Fitting a nanobody to a bacterial ketoacyl synthase domain

How does a protein grip a surface where charged and oily side chains lie side by side? Covering hydrocarbon is usually favorable, but covering a charge strips away its water, and something must compensate. This site, on a bacterial beta-ketoacyl synthase N-terminal domain-containing protein, poses that problem with acids and arginines scattered among leucines, a valine and a proline.

The target sequence is MNKFFITAHNCVTAADACGARLGTRFRRMDLSSQLALLAVESFAPHFESTPRDRVAIVLAARAGSLPTDVNFWEGRNAAGGLSPTIFTYTLPSAGIGEIAIRHRLTGPNLCFVGDSRDVLVEAKDFLRRNEADACVCVFVDVASPAFRKMIGCTEAAKATAALLQRNGPGLPANEFNLLSV

The starting nanobody sequence is QVQLQESGGGLVQPGGSLRLSCAASGRTYSRYVDGWFRQAPGKGREFVASIRNRDGDTDYTDSVKGRFTISRDNAKNTMYLQMNNLKPEDTATYYCARSYSSILTTSGHLYQHWGQGTQVTVSS

Here is the predicted structure of the unmutated complex.
């Protein structure tokens, strides 16, 4: 059953973050946060038709690229706040907060380590349960240079993002693969 | 949707000047960055300059700093690139582009809308 649409999508790399200018705050962010924020930046026109507390954020980091201590969090926050998040030094955990702050998104959000397909599963669930009307979906792969060398990975650090909504125009969500953008 | 059209290209001697224009028409969004990119034959497209509509902040690639000036006339919905002291290496097709972003970016794939291009040739 295809009820949802991808109305925007983007892919950004470490080179994109290097060439981007947003002031000293952006330059101080870790790479994962920079990539996540940059990937979502052009989605802003799509937010104007949806109340900010009805836009969810789901962000995942690639499974198996970092040691992980995955924690699920729940919630709806007071205006301007975020649900509690458990941090580890191996997770790109700041990115979801930077997106929420910059775009004033006060809906539910979820951060985990996992597969990019799980991002869309969780995003659809927010919409099915009527907890959101749109969801910003982000998948981040920022394995350290040392870790990439250890596992033989040649891909540069990147983030892919998509905006899931109830209505088009856009790609039907069941035809979209977050990694193939 | 927004449509972008470049004009003002041509043939000029080294040391000369040109001003490129990029007229925007159609539906627009209140927050955007406009940019100029260029592509020489057989080479990839490269960033030249960008300007943010909200505050007029600008960025330039190093090879054009001090020679090129990007600007915008909001009343005409037109962006300009003033190119002074032109050099043979400035020879390229010049494209204007728009990104719906408040981040000045040099990455062409982050721009959603593009013009058709205008040729600039610098030779004696």
């Amino acid at each position: 059953m295809n009820k949802f649409f991808i109305t925007a999508h983007n892919c950004v790399t470490a080179a994109d973050a290097c060439g981007a200018r947003l002031g000293t705050r952006f330059r101080r962010m870790d790479l994962s946060s920079q990539l996540a924020l940059l990937a979502v930046e052009s989605f802003a026109p799509h937010f104007e038709s949806t109340p900010r507390d009805r836009v969810a954020i789901v962000l995942a980091a690639r499974a198996g690229s970092l040691p992980t201590d995955v924690n699920f969090w729940e919630g709806r926050n007071a205006a301007g706040g975020l649900s509690p998040t458990i941090f580890t030094y191996t997770l790109p955990s700041a990115g979801i907060g930077e997106i929420a702050i910059r775009h004033r998104l006060t809906g539910p959000n979820l951060c985990f380590v996992g597969d990019s397909r799980d991002v869309l599963v969780e995003a659809k669930d927010f919409l099915r349960r009527n907890e959101a009307d749109a969801c910003v979906c982000v998948f981040v792969d920022v394995a350290s240079p040392a870790f990439r060398k250890m596992i033989g990975c040649t891909e540069a650090a990147k983030a892919t993002a998509a905006l899931l909504q109830r209505n088009g125009p856009g790609l039907p969500a069941n035809e979209f693969n977050l990694l193939s953008v | 949707q927004v449509q972008l059209q470049e004009s003002g290209g041509g043939l000029v001697q080294p040391g000369g000047s040109l001003r490129l224009s990029c007229a925007a028409s159609g539906r627009t969004y209140s927050r955007y960055v406009d940019g100029w990119f260029r592509q020489a034959p057989g080479k990839g497209r490269e960033f030249v300059a960008s300007i943010r509509n909200r505050d007029g902040d600008t960025d330039y690639t190093d090879s054009v700093k001090g020679r090129f000036t990007i600007s915008r006339d909001n009343a005409k919905n037109t962006m300009y690139l003033q190119m002074n002291n032109l050099k043979p290496e400035d020879t390229a097709t010049y494209y204007c582009a728009r990104s719906y972003s408040s981040i000045l970016t040099t990455s062409g794939h982050l721009y959603q809308h593009w013009g058709q291009g205008t040729q600039v040739t610098v030779s004696s």

All structures and binding outcomes here come from computation, not measurement. Residues are numbered sequentially along each chain, without an antibody numbering scheme. Every swap is in one of the nanobody's binding loops, CDR1, CDR2 or CDR3, and each step is compared with the running best, initially the starting design.

What does Y29L do in CDR1? The variant is predicted to bind much worse. The nanobody's Tyr29 rests against target Pro45 and Glu48, whereas with leucine no reliable complex emerges. Aromatic rings often stack well on proline, and a branched chain may be a poor substitute.

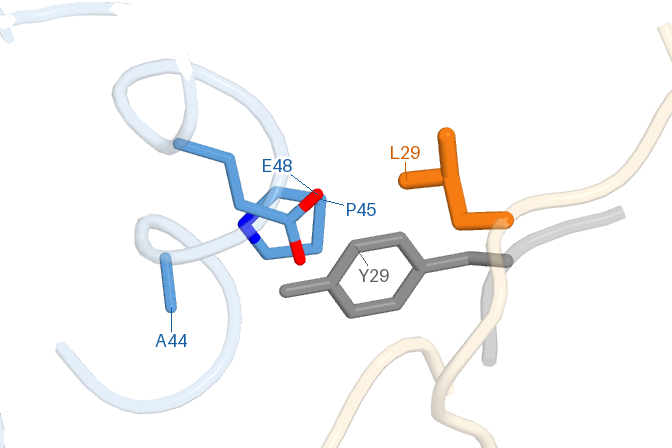
Y29L beside target Ala44, Pro45 and Glu48, with the old side chain gray, the new one orange and the target's residues blue. Only one of the repeated predictions is pictured each time, with dashes for its possible hydrogen bonds; the text counts only contacts that most of the models share.

How does S107L fare in CDR3? Predicted binding is greatly reduced. Ser107 hydrogen bonds to Asp16 on a target helix. Leucine cannot supply that bond and would put hydrocarbon beside a charge, which may be why the nanobody's placement becomes uncertain.

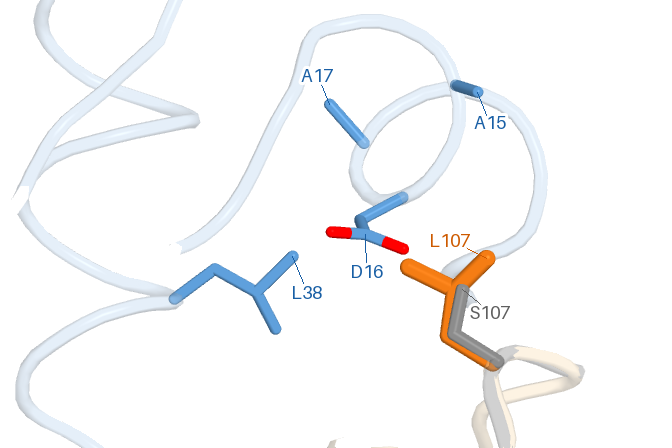
S107L laid onto the earlier design's pose, near target Ala15, Asp16, Ala17 and Leu38.

And S107R, at the same position? It is predicted to bind worse. Arginine could in principle pair with target Asp16, but no convincing arrangement replaces serine's hydrogen bond. A short hydroxyl seems to suit this spot better than a long chain, even one of complementary charge.

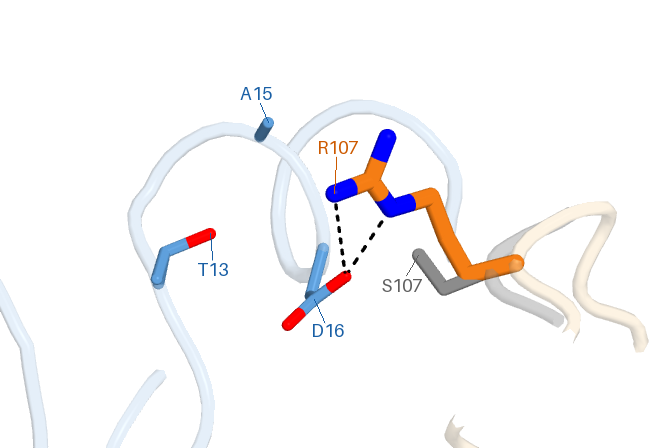
S107R near target Thr13, Ala15 and Asp16.

What follows from R31Y in CDR1? Predicted binding drops sharply. The nanobody's Arg31 lies close to target Arg102, so removing one positive charge might have relieved repulsion, yet the tyrosine variant has no dependable docking. The contacts do not explain the loss.

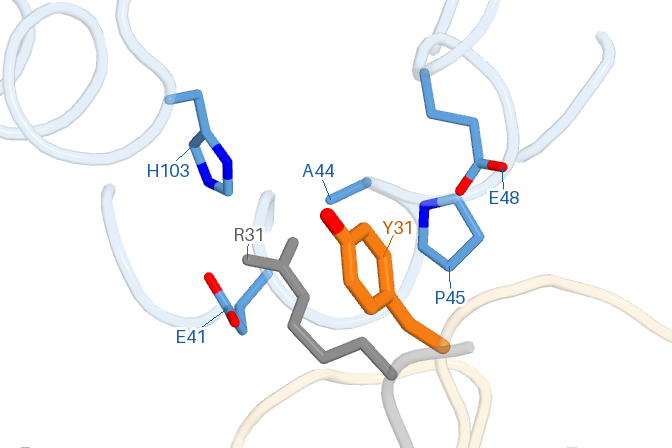
R31Y among target Glu41, Ala44, Pro45, Glu48 and His103.

What about Y29Q? This version is predicted to bind far worse. Glutamine offers polar groups but no ring to lay against target Pro45 and Glu48, and the complex is left ill defined. Polarity alone apparently cannot stand in for tyrosine.

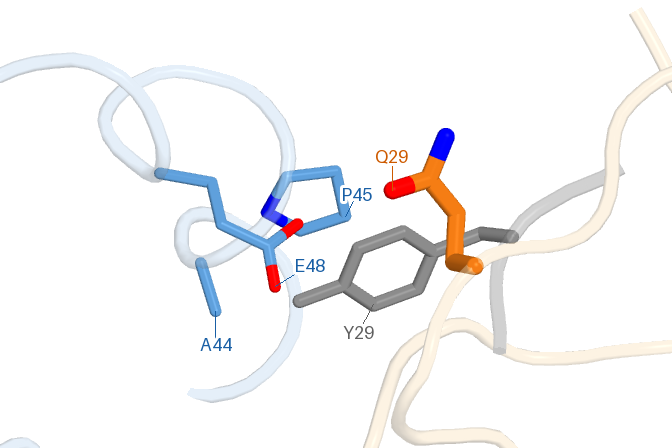
Y29Q beside target Ala44, Pro45 and Glu48.

How does R31Y+Y100L turn out, changing CDR1 and CDR3 together? Predicted binding is much reduced. The pair replaces the arginine near target Arg102 and the ring that leans on target Pro45, and no clear binding mode remains. Since R31Y is already damaging alone, this says little about Leu100.

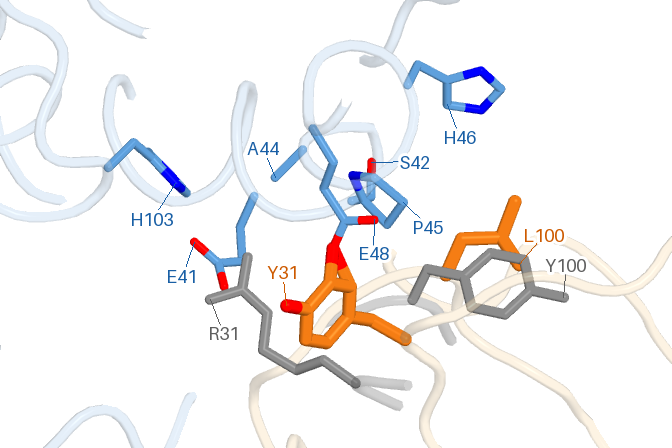
R31Y+Y100L, with target residues including Glu41, Ser42, Pro45 and His103.

What happens with Y100R? The nanobody is predicted to bind much worse. Tyr100 covers part of target Pro45, while the arginine variant cannot be placed with confidence. Proline offers a charged group nothing to pair with, a plausible source of the penalty.

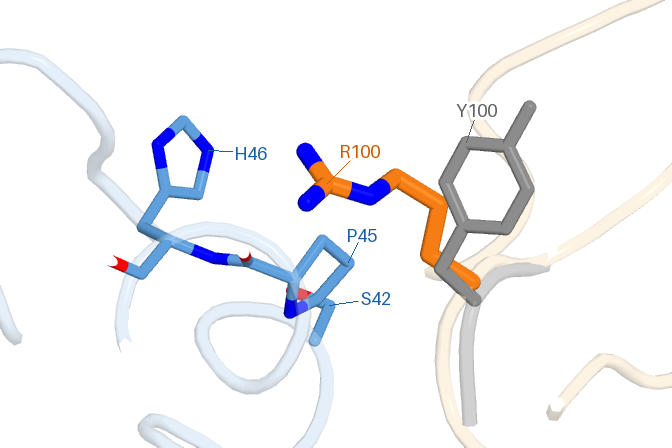
Y100R laid onto the earlier design's pose, near target Ser42, Pro45 and His46.

Where does Y29F lead? Predicted binding falls steeply. Phenylalanine keeps the ring that meets target Pro45 and Glu48, yet gives no trustworthy complex, so a ring is not enough. Tyrosine's hydroxyl seems to matter too, though it shows no hydrogen bond to the target that would explain why.

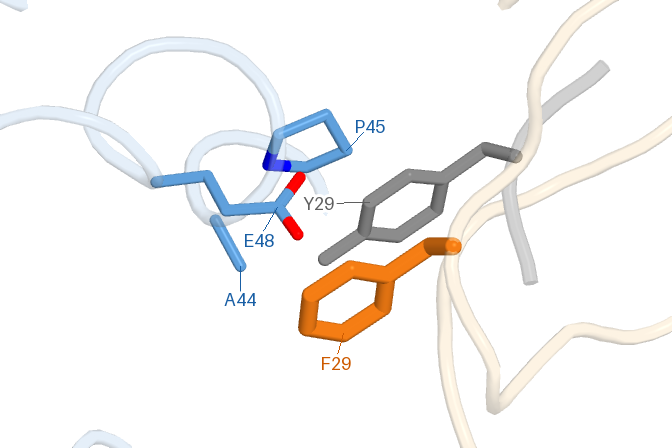
Y29F beside target Ala44, Pro45 and Glu48.

What comes of R52S+Y100L, in CDR2 and CDR3? The pair is predicted to bind better and becomes the running best. Arg52 only grazes target Arg21, and Ser52 makes no lasting contact. Leu100 brushes target Glu41, Ser42 and Pro45 in place of tyrosine's packing on the proline, and the nanobody's Tyr29 loses touch with Glu48. Less positive charge near Arg21 may help, as may a smaller side chain at 100, but neither swap can be credited alone.

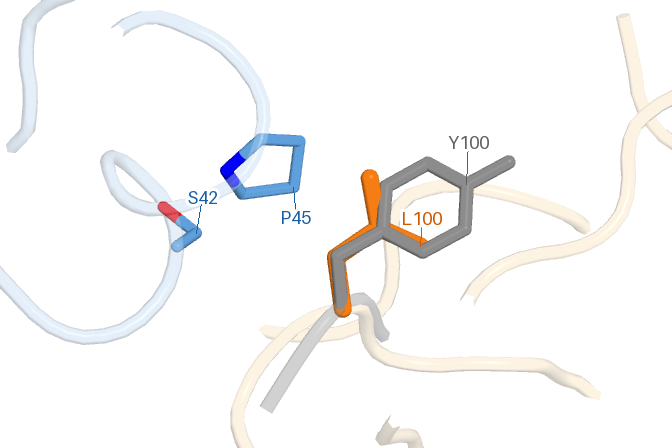
Y100L, one of the two swaps, beside target Ser42 and Pro45.

How does L104I play out in CDR3? Predicted binding is reduced. Like leucine, isoleucine lies against target Arg21 and shares a main-chain hydrogen bond with it, but the nanobody's Thr106 no longer packs against target Gly19. Branching next to the backbone may nudge this stretch of loop out of position.

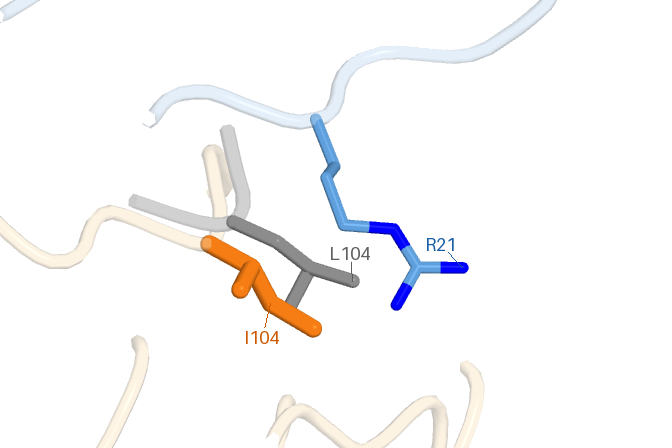
L104I against target Arg21.

What is the effect of L104V+S107D? The result is predicted to bind far worse, and its position on the target is unresolved. Valine shortens the side chain lying on target Arg21, while aspartate replaces the hydrogen bond donor for target Asp16 with a like charge. Either could be responsible.

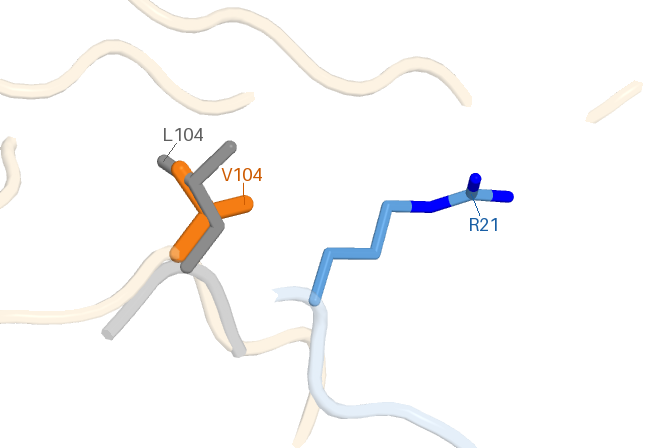
L104V, one of the two swaps, laid onto the earlier design's pose beside target Arg21.

What do two CDR3 lysines, S101K+L110K, bring? Predicted binding is heavily reduced. Ser101 sits against target Glu41, and Leu110 covers target Val12, Asp16 and Leu38. Despite those nearby acids, the lysines yield no credible complex. Crowding at 101 or charge on the oily patch under 110 could each explain it.

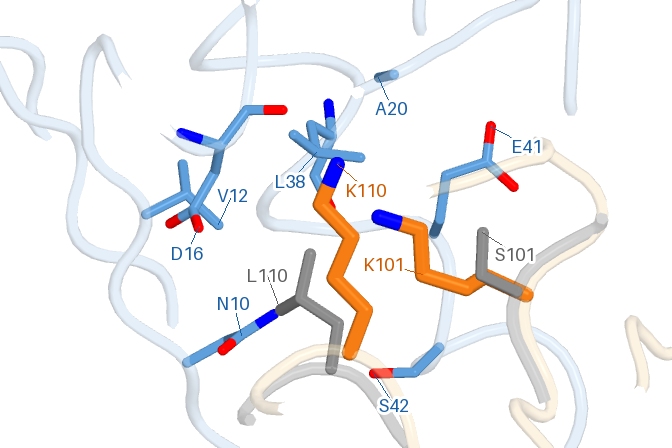
S101K+L110K laid onto the earlier design's pose, with target residues including Val12, Asp16, Leu38 and Glu41.

How about L104I+L110M? This combination is predicted to bind much worse. Both side chains stay nonpolar, but the contacts with target Arg21 and the Val12 and Leu38 patch can no longer be modelled reliably. L104I alone costs less and keeps a defined complex, suggesting that flexible methionine adds to the damage.

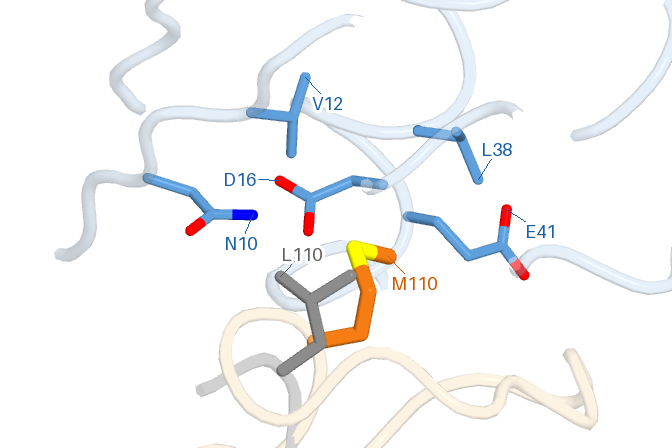
L110M, one of the two swaps, near target Asn10, Val12, Asp16, Leu38 and Glu41.

What does R54S+L100D change? Predicted binding is reduced. Position 54 in CDR2 has no persistent contact with either side chain, and Asp100 skims target Glu41, Ser42 and Pro45 just as leucine does. An acid near Glu41 may be unfavorable, though an indirect role for Arg54 cannot be excluded.

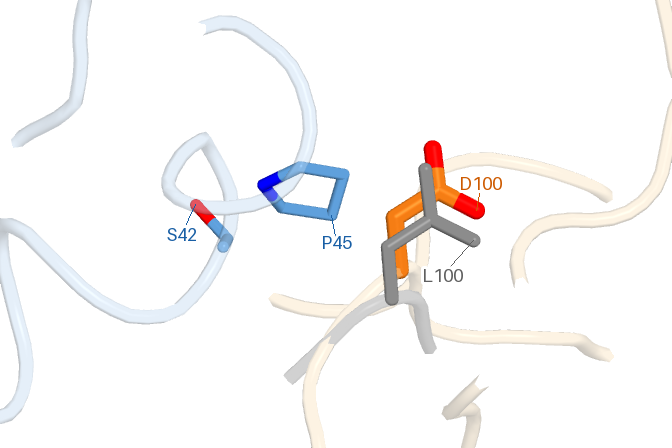
L100D, one of the two swaps, beside target Ser42 and Pro45.

And S102G, in CDR3? It is predicted to bind better and is carried forward. In the running best, the nanobody's Ser102 hydrogen bonds to target Arg102. Glycine gives that up and bonds through its backbone to target Glu41, a kind of contact also present in the starting design. Its flexibility may let the loop settle more comfortably against the helix.

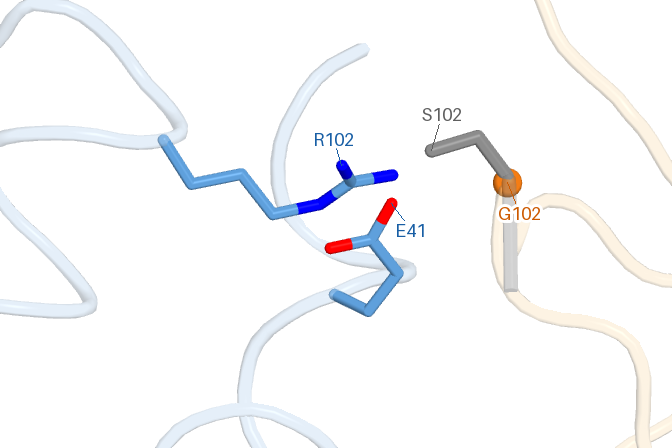
S102G near target Glu41 and Arg102.

How does R31K+L110G fare? Predicted binding is far weaker, with no settled docking. Lysine keeps the positive charge near target Arg102 in a different shape, while glycine removes the whole side chain covering target Val12, Asp16 and Leu38. Uncovering that patch looks costly, but the swaps are not separated here.

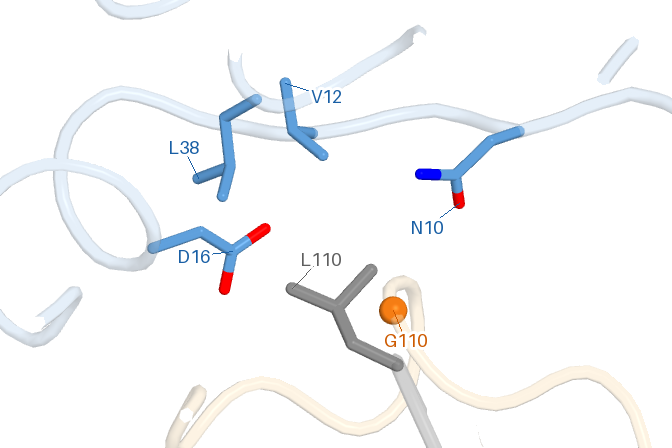
L110G, one of the two swaps, near target Asn10, Val12, Asp16 and Leu38.

What happens with L104Y? The variant is predicted to bind much worse. Leu104 nestles against target Arg21 while their backbones bond, and tyrosine leaves that arrangement in doubt. Rings can stack on arginine, but taken with the isoleucine result, this suggests a spot particular about shape.

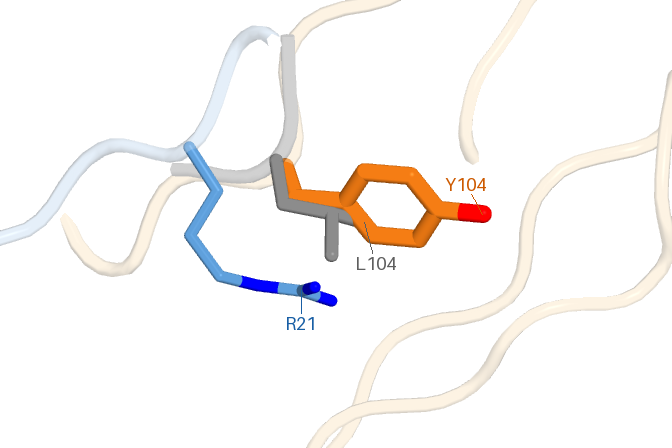
L104Y beside target Arg21.

What does T106K do in CDR3? Predicted binding is improved, and the swap is kept. Lysine still packs against target Gly19 but loses threonine's main-chain hydrogen bond to it. Elsewhere, the nanobody's Asp57 gains a salt bridge with target Arg21, its Arg31 packs against target Arg102, and Leu100 leaves target Pro45. The benefit may come from this wider adjustment, since lysine forms no salt bridge itself.

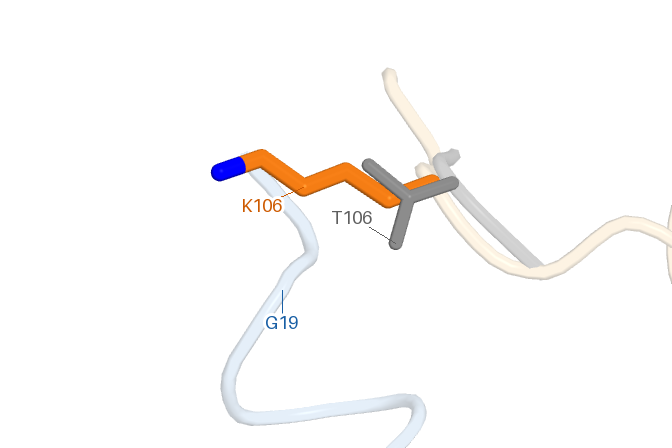
T106K beside target Gly19.

The best design overall carries R52S+Y100L+S102G+T106K. It is predicted to bind far better than the start, with a confidently modelled interface.

Its sequence is QVQLQESGGGLVQPGGSLRLSCAASGRTYSRYVDGWFRQAPGKGREFVASISNRDGDTDYTDSVKGRFTISRDNAKNTMYLQMNNLKPEDTATYYCARSLSGILTKSGHLYQHWGQGTQVTVSS

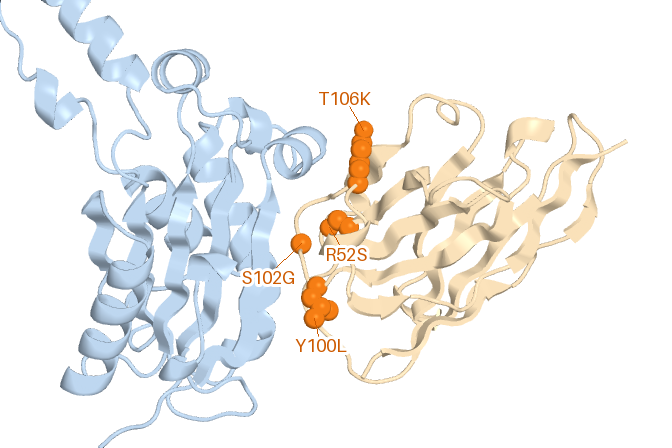
The whole final complex, with the target pale blue, the nanobody pale orange and side chains that differ from the start as orange spheres.

So what does this target want? The predictions favor a CDR3 that covers the oily surface and meets the acids with compact polar groups. Ile103, never varied, lies on target Leu22, Leu37, Leu38 and Glu41, and Leu110 covers Val12 and Leu38. Ser107 and His109 hydrogen bond to target Asp16, while Ser101 and Gly102 fit against Glu41. Leucine is preferred at 104, against target Arg21, which also pairs with the nanobody's Asp57 and bonds to the backbone of Thr58. Lysine suits 106, and Leu100 with Ser52 is favored as a pair.

In CDR1, the predictions favor keeping Tyr29 on target Pro45 and keeping Arg31, which despite its like charge ends up bonding to the backbone of target Arg102. The nanobody's Arg27 adds a salt bridge to target Glu48. The predictions argue against bulk at 107, reshaping 104 and even conservative swaps at 29, and, less directly, against charge at 100 or replacing Leu110. A nearby opposite charge is not reason enough to install a long side chain.